Editing a nanobody against a Sphingobium DUF1330 protein

The target is a DUF1330 domain-containing protein from an unclassified Sphingobium, and the sequence used may be just one domain of it.

Target sequence: MTIYIVSAMDKHDERLYAEYEADAHATFAGHDDIEILAISDHVRAIEGEPPGQRMVLIRAADEAAFDRWYHSPAYQAAKAKRLAASHARFTVMLD

Starting nanobody (VHH): EVQLVESGGGVVQPGGSLRLSCVASRIIVSERIMAWYRQTPGNQRDWLATIYRDGRLIYADSVKGRFTVSRDNAKNTVYLQMNSLRPEDTALYYCRDFFTSYWGQGTLVTVSS

The predicted pose of the binder on its target:
């Protein structure tokens, strides 16, 4: 069934992160079952502490849909830029 | 139901310009992550540009500097301004709402001499 992916991270190379963003957005053309629900660089805590500077909320049709996209060669190539440009706090799946 | 209606396509000579429109219903475009894509026959859709809720823009390298995205919240419309058009820009152009993954019918752009 539908699942949600939440990511939190701190960017330290804005230019390289922007390259990742363009590459990542290009990968969604082949994956109609992945939606980007929210992206923010201005995370504001209502309670507790913000888990990172930037957060991303993705919805997938199911875990298999997410796995096909996430492990695709195109996304893995893009991910290398993200990992070089940012410190990942977490990426978690909610079911 | 969400509807996205693309328009403004047509036939243009190389080096020309066109402005595409994507008019939305049942959503507010300024509250969504919106994108433009294009597709040639027999190929997958190619991503061109994304506009975030806060107005930040990202472009594919193939169109950066030639294409510009904007929106008009009063008309609930997202635009794609295409300049310095080339024959390889010939395609069906689609807009997309990332929240619902809805695709419209597209608007055809033909760049030929």
């Amino acid at each position: 069934m539908t699942i949600y992916i939440v990511s939190a991270m701190d960017k330290h190379d804005e230019r390289l992160y922007a390259e990742y963003e363009a590459d990542a957005h290009a990968t969604f053309a082949g994956h109609d079952d992945i939606e980007i629900l929210a992206i923010s660089d201005h995370v504001r805590a209502i309670e507790g502490e913000p888990p990172g500077q930037r957060m991303v909320l993705i919805r997938a049709a199911d875990e298999a849909a997410f796995d096909r996209w996430y492990h695709s060669p195109a996304y893995q190539a893009a991910k290398a830029k993200r990992l070089a440009a940012s410190h990942a706090r977490f990426t978690v799946m909610l079911d | 139901e969400v509807q996205l209606v693309e328009s403004g396509g047509g036939v243009v000579q190389p080096g020309g310009s066109l402005r595409l429109s994507c008019v939305a219903s049942r959503i507010i475009v300024s509250e969504r992550i919106m994108a433009w894509y294009r597709q040639t026959p027999g190929n997958q859709r190619d991503w061109l540009a994304t506009i975030y809720r806060d107005g930040r823009l990202i472009y594919a390298d193939s169109v950066k500097g030639r294409f510009t995205v904007s929106r008009d919240n009063a008309k609930n419309t997202v635009y794609l301004q295409m300049n310095s058009l080339r024959p390889e820009d010939t395609a069906l152009y689609y807009c997309r709402d990332f929240f619902t993954s809805y695709w419209g019918q597209g608007t055809l752009v033909t760049v030929s001499s």

The site on the target spans a helical face from Glu21 to Ala29, a loop carrying His31 and Asp32, and strand residues including Ile34 to Leu37, Ile39, Arg54 and Arg59. Numbering runs sequentially along each chain, without an antibody numbering scheme. All structures and binding outcomes here are computed predictions rather than measurements. Each round edits the baseline, meaning the best design so far.

Round 1. What does Y52N do in the binder's CDR2?

Prediction: The effect is strongly negative. In the baseline, Tyr52 hydrogen bonds to the target's Glu21 and His25 and rests against His25 and Ile39. With asparagine, no reliable complex emerges. It can form hydrogen bonds, but probably lacks the reach and broad surface of the ring.

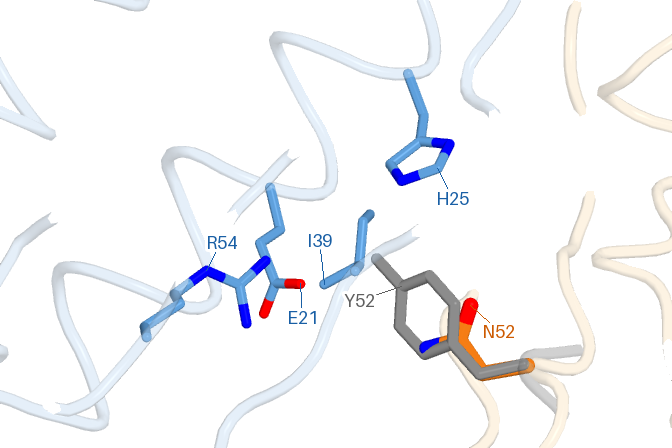
Y52N, overlaid on the earlier design's pose, with the old side chain gray, the new one orange and target Glu21, His25, Ile39 and Arg54 blue. Here and below, any dashes link polar atoms that lie close in one sampled model; the text goes by what most predictions agree on, which may be fewer bonds.

Round 2. How does I58V, also in CDR2, fare?

Prediction: This edit has a large negative effect. Ile58 lies against the target's Glu21, and the valine variant has no dependable placement. Valine is only one carbon smaller, and the contacts do not explain so large a drop.

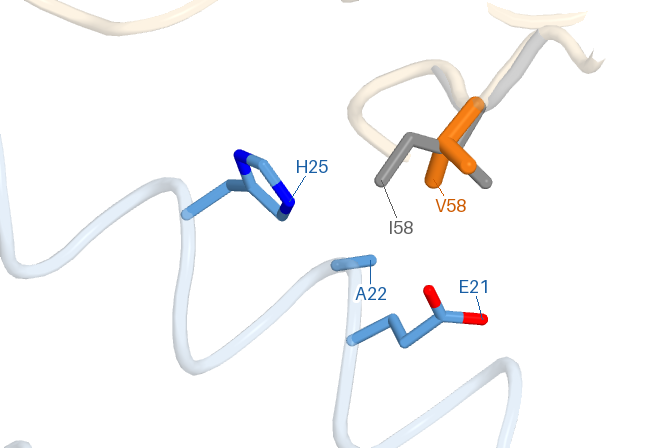
I58V, overlaid on the earlier design's pose, near target Glu21, Ala22 and His25.

Round 3. What follows from F98M in CDR3?

Prediction: The effect is strongly positive, and F98M enters the baseline. Like phenylalanine, methionine packs against the target's Phe28 and Ile36, but it adds a backbone-to-backbone hydrogen bond with Ile36. Elsewhere, binder Arg96 gains a hydrogen bond to the target's Phe28 backbone and binder Trp103 gains one to Asp32, while binder Ile33 loses touch with Ala38. A flexible, unbranched side chain may fill this hydrophobic spot while letting CDR3 settle against the strand.

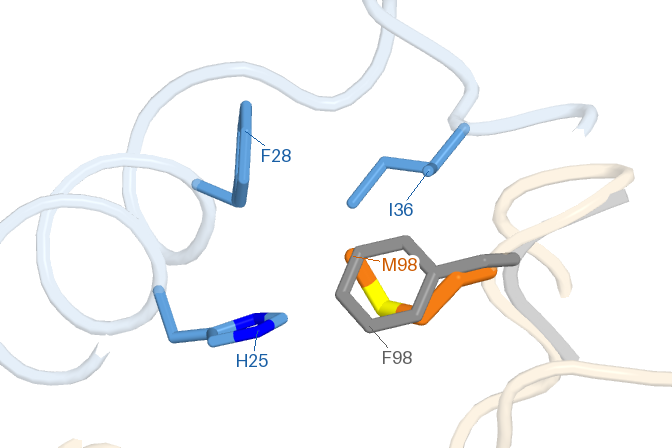
F98M beside target His25, Phe28 and Ile36.

Round 4. What happens with Y52G in CDR2?

Prediction: A large negative effect follows, with no trustworthy binding pose. Glycine has no side chain to replace tyrosine's hydrogen bonds to target Glu21 and His25 or its packing against His25 and Ile39, so it presumably leaves a gap.

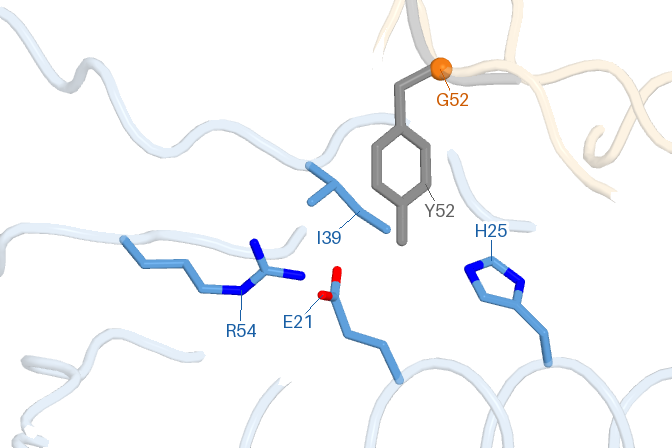
Y52G, overlaid on the earlier design's pose, near target Glu21, His25, Ile39 and Arg54.

Round 5. How does M98L affect the design?

Prediction: Its effect is sharply negative. Met98 touches the target's Phe28 and Ile36 and pairs with the Ile36 backbone, whereas the leucine variant cannot be placed with confidence. Leucine is also hydrophobic and similar in size, so its branched shape may be the difficulty.

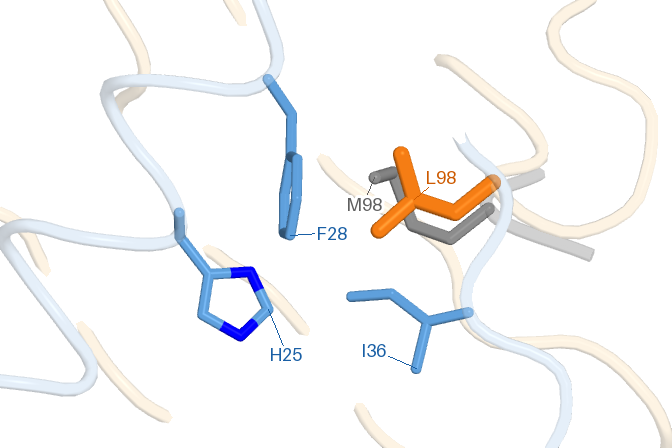
M98L beside target His25, Phe28 and Ile36.

Round 6. What comes of S101R in CDR3?

Prediction: The result is strongly negative. In this baseline, Ser101 hydrogen bonds to the backbone of target Asp32 and Ile34. Arginine instead lies against Asp32, Asp33 and Glu35 without forming a salt bridge, and binder Arg96 loses its bond to the target's Phe28 backbone. Although the charge looks suited to this acidic patch, a small hydroxyl seems to fit better.

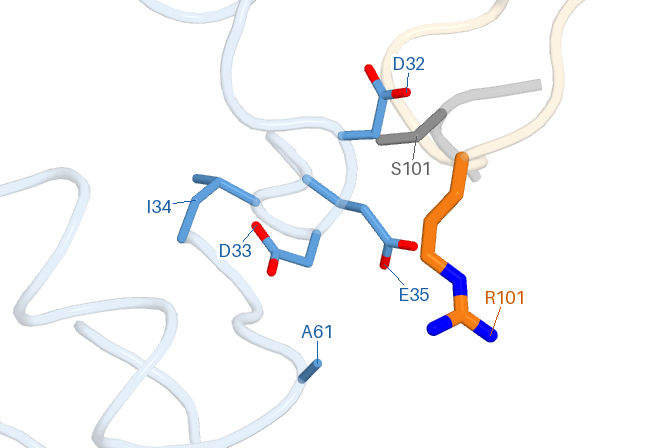
S101R among target Asp32, Asp33, Ile34 and Glu35.

Round 7. What is the effect of R96Y in CDR3?

Prediction: It is large and negative. Arg96 donates a hydrogen bond to the backbone of target Phe28, near the end of the helix, and tyrosine yields no convincing complex. A rigid, neutral ring probably cannot approach the backbone oxygen as arginine's flexible, charged side chain does.

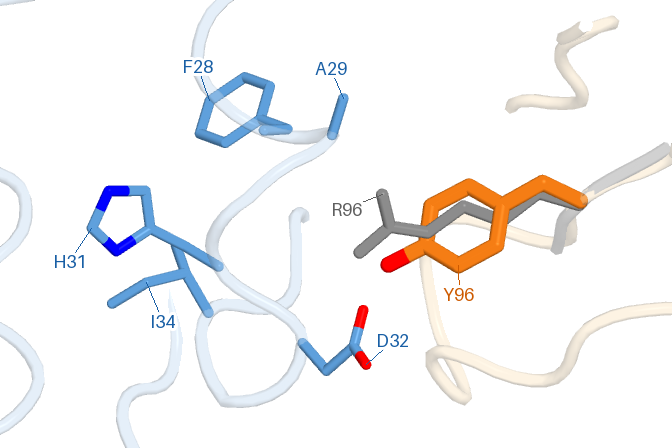
R96Y, overlaid on the earlier design's pose, near target Phe28, Ala29, His31, Asp32 and Ile34.

Round 8. How does the design respond to I33M in CDR1?

Prediction: The edit is markedly negative in effect. Binder Ile33 sits against the target's Ile36 and Ile39, and methionine leaves the pose unresolved. This hydrophobic patch may need a compact, branched partner, so the side chain that helps at position 98 does not carry over.

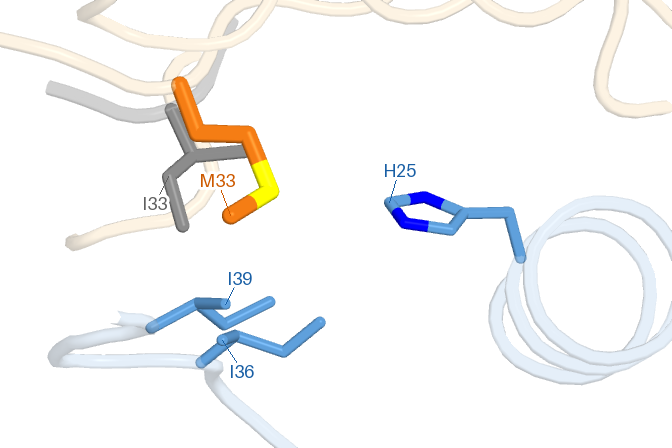
I33M beside target His25, Ile36 and Ile39.

Round 9. What does F99I do in CDR3?

Prediction: The effect is strongly negative. Phe99 covers the target's Leu37 and makes a backbone hydrogen bond with Arg59, and isoleucine keeps only the Leu37 contact. Binder Arg96 gains a salt bridge to target Asp32, but binder Ile58 loses contact with Ala22 and Met98 stops packing against Ile36. The aromatic ring may help hold the loop in position.

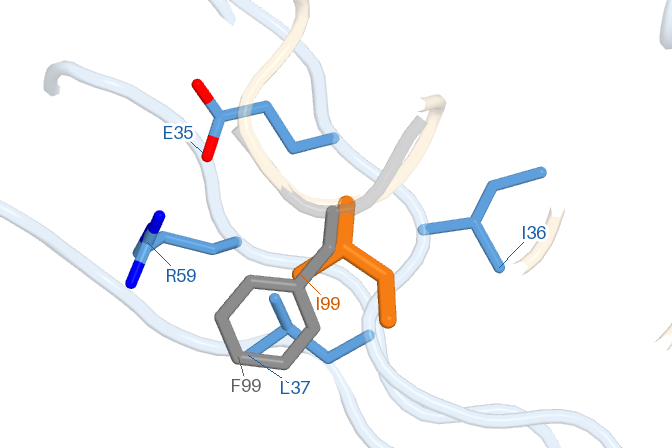
F99I beside target Glu35, Ile36, Leu37 and Arg59.

Round 10. What follows from R56K in CDR2?

Prediction: The effect is positive, and R56K joins F98M in the baseline. Arginine and lysine both form a salt bridge with the target's Glu21, and both sit near the like charge of its Arg54. Lysine's smaller charged tip may be easier to accommodate, but the unchanged contacts do not explain the gain.

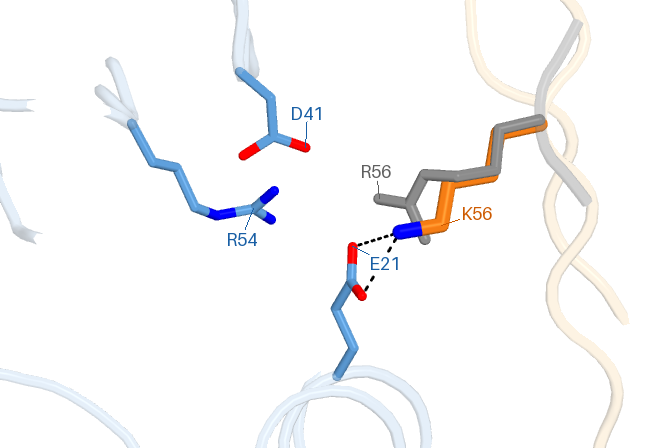
R56K near target Glu21, Asp41 and Arg54.

Round 11. How does Y52P fare?

Prediction: Proline has a large negative effect, and no credible pose is found. It cannot reproduce the hydrogen bonds from Tyr52 to target Glu21 and His25, probably falls short of Ile39, and may also strain the CDR2 backbone.

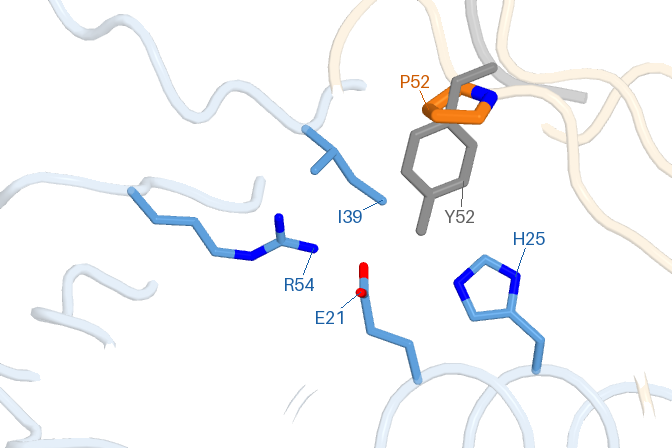
Y52P, overlaid or modelled at the site, with target Glu21, His25, Ile39 and Arg54.

Round 12. What happens with S101Y?

Prediction: The effect is heavily negative. Serine's bonds to the backbone of target Asp32 and Ile34 give way to an uncertain complex. Tyrosine keeps a hydroxyl but carries it much farther out. Together with S101R, this suggests that bulky side chains fit poorly here.

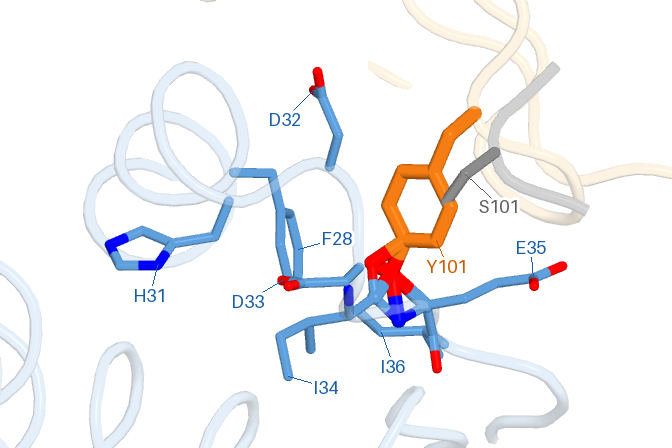
S101Y near target His31, Asp32, Asp33, Ile34 and Glu35.

Round 13. What comes of F99L?

Prediction: A strongly negative effect results. Leucine still touches target Leu37 but, like isoleucine, loses the backbone hydrogen bond with Arg59. Binder Thr50 gains a hydrogen bond to target His25 and Trp103 packs against Asp32, while Arg96 loses its bond to the His31 backbone. Both aliphatic replacements suggest that hydrophobic contact with Leu37 alone is not enough.

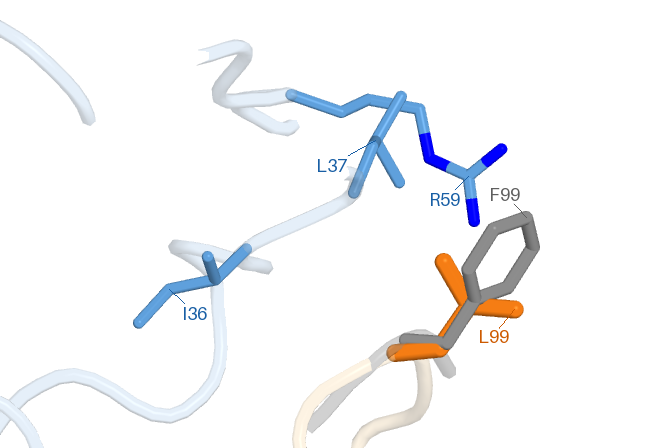
F99L beside target Ile36, Leu37 and Arg59.

Round 14. What does I58V do now that the baseline carries F98M and R56K?

Prediction: The effect is negative, though less severe than in round 2. This time a pose holds: valine keeps isoleucine's contacts with target Glu21 and Ala22 and also touches His25. Isoleucine may fill the space more snugly, but the contacts do not account for the decline.

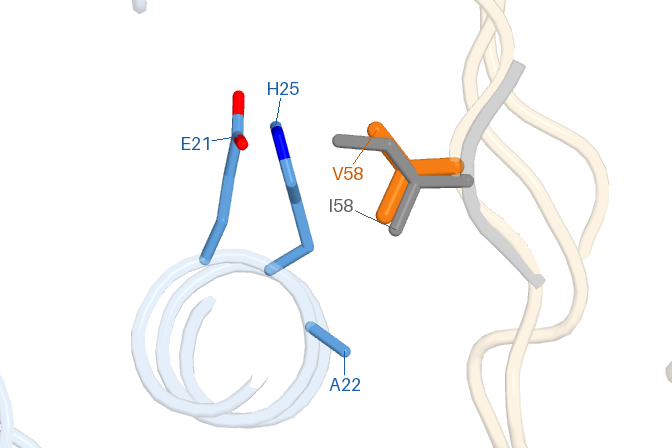
I58V beside target Glu21, Ala22 and His25.

Round 15. How does R96H affect the design?

Prediction: Its effect is large and negative. Arg96 now hydrogen bonds to the backbone of both Phe28 and His31 on the target, while histidine gives no reliable placement. Shorter and mostly uncharged, it is probably unable to span those backbone oxygens.

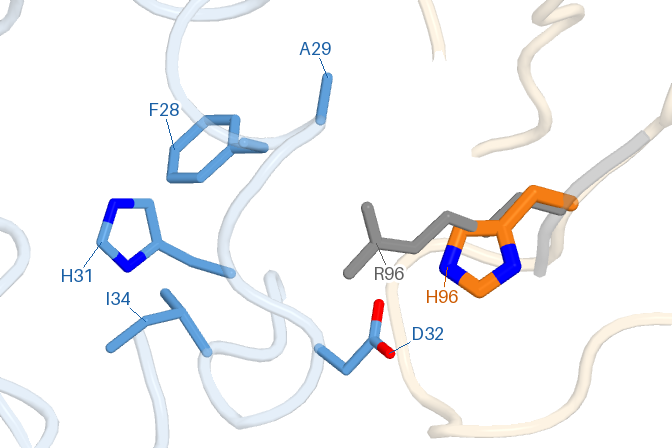
R96H, overlaid on the earlier design's pose, near target Phe28, Ala29, His31, Asp32 and Ile34.

Round 16. What is the effect of Y52T?

Prediction: It is strongly negative, leaving the binder without a well-defined pose. Threonine has a hydroxyl, as tyrosine does, but holds it close to the backbone. It likely cannot reach target Glu21 while also covering His25 and Ile39.

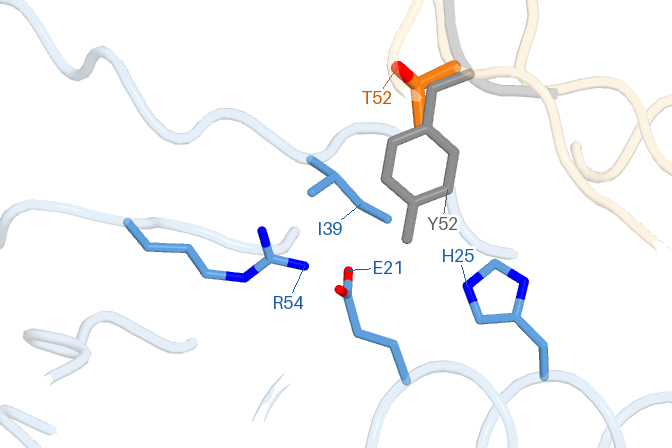
Y52T near target Glu21, His25, Ile39 and Arg54.

Round 17. How does the design respond to R96Q?

Prediction: Glutamine brings a large negative effect and no dependable complex. Its amide could in principle donate hydrogen bonds to the backbone of target Phe28 and His31, so the loss of arginine's length or positive charge is a plausible cause.

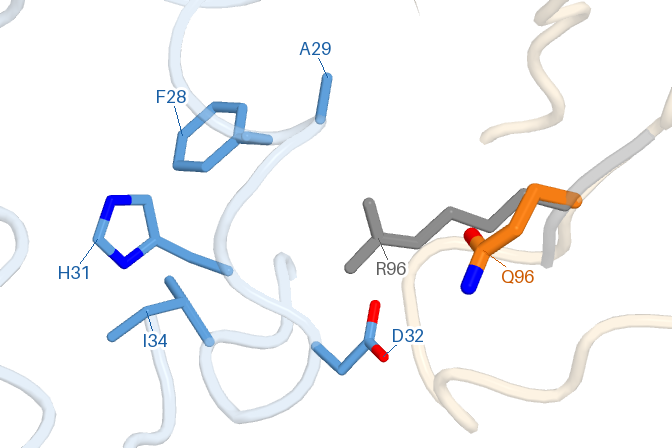
R96Q, overlaid on the earlier design's pose, near target Phe28, Ala29, His31, Asp32 and Ile34.

Round 18. What follows from R96N?

Prediction: The effect is sharply negative, and the pose is again uncertain. Asparagine is shorter still and probably cannot reach the backbone of target Phe28 and His31. Every replacement tried here gives up both reach and a full charge, so their roles cannot be separated.

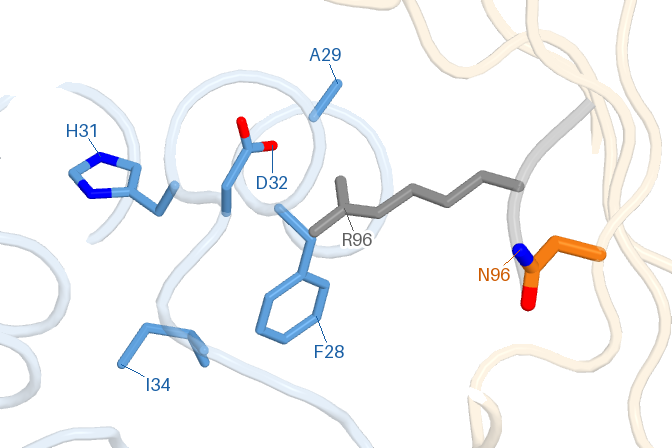
R96N near target Phe28, Ala29, His31, Asp32 and Ile34.

Round 19. What does Y52W do?

Prediction: The edit has a strongly negative effect, with no convincing placement. Tryptophan offers an aromatic surface for target His25 and Ile39, but it is bulkier and lacks the hydroxyl for bonding with Glu21 and His25. Taken with the smaller replacements, this suggests that the site needs tyrosine's particular combination of ring, reach and polar tip.

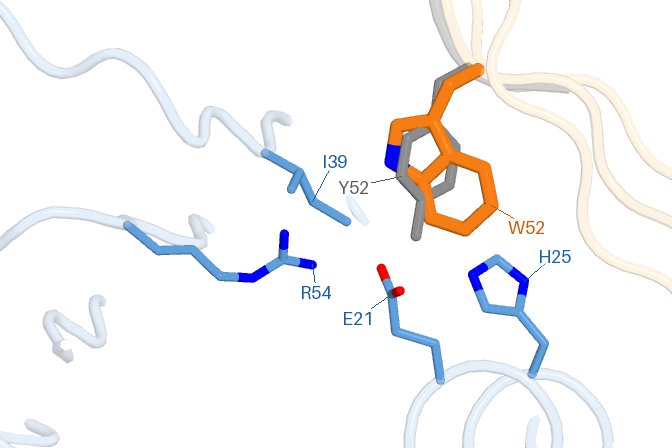
Y52W near target Glu21, His25, Ile39 and Arg54.

The best design overall carries F98M and R56K. It is predicted to be far better than the start, and its interface is modelled with confidence.

Final sequence: EVQLVESGGGVVQPGGSLRLSCVASRIIVSERIMAWYRQTPGNQRDWLATIYRDGKLIYADSVKGRFTVSRDNAKNTVYLQMNSLRPEDTALYYCRDMFTSYWGQGTLVTVSS

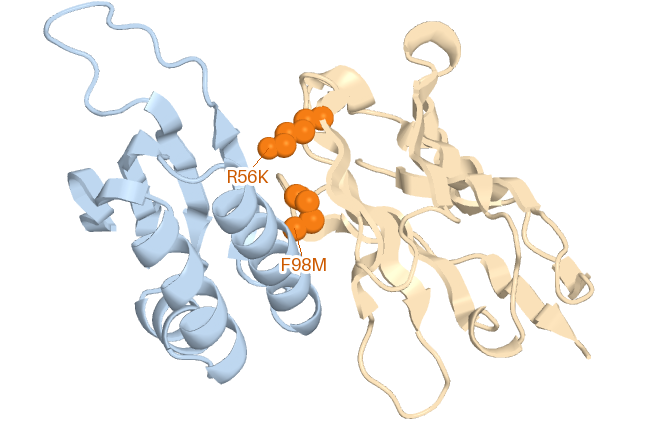
The whole final complex, with the target pale blue, the binder pale orange and the side chains that differ from the start as orange spheres.

Along the target's helix, the predictions favor tyrosine at binder position 52 to engage Glu21 and His25, lysine over arginine at 56 to pair with Glu21, and isoleucine over valine at 58. Binder Tyr37, Trp47 and Thr50 also rest on this helix, but are untested. Where the helix runs into the loop, the predictions favor long, positively charged Arg96 and small, polar Ser101, both bonding to the target's backbone.

On the target's hydrophobic surface, they favor branched Ile33 against Ile36 and Ile39, flexible Met98 against Phe28 and Ile36, and aromatic Phe99 over Leu37. They argue against replacing Tyr52 or Arg96, adding bulk at 101, and assuming that hydrophobic side chains are interchangeable at 33, 58, 98 or 99.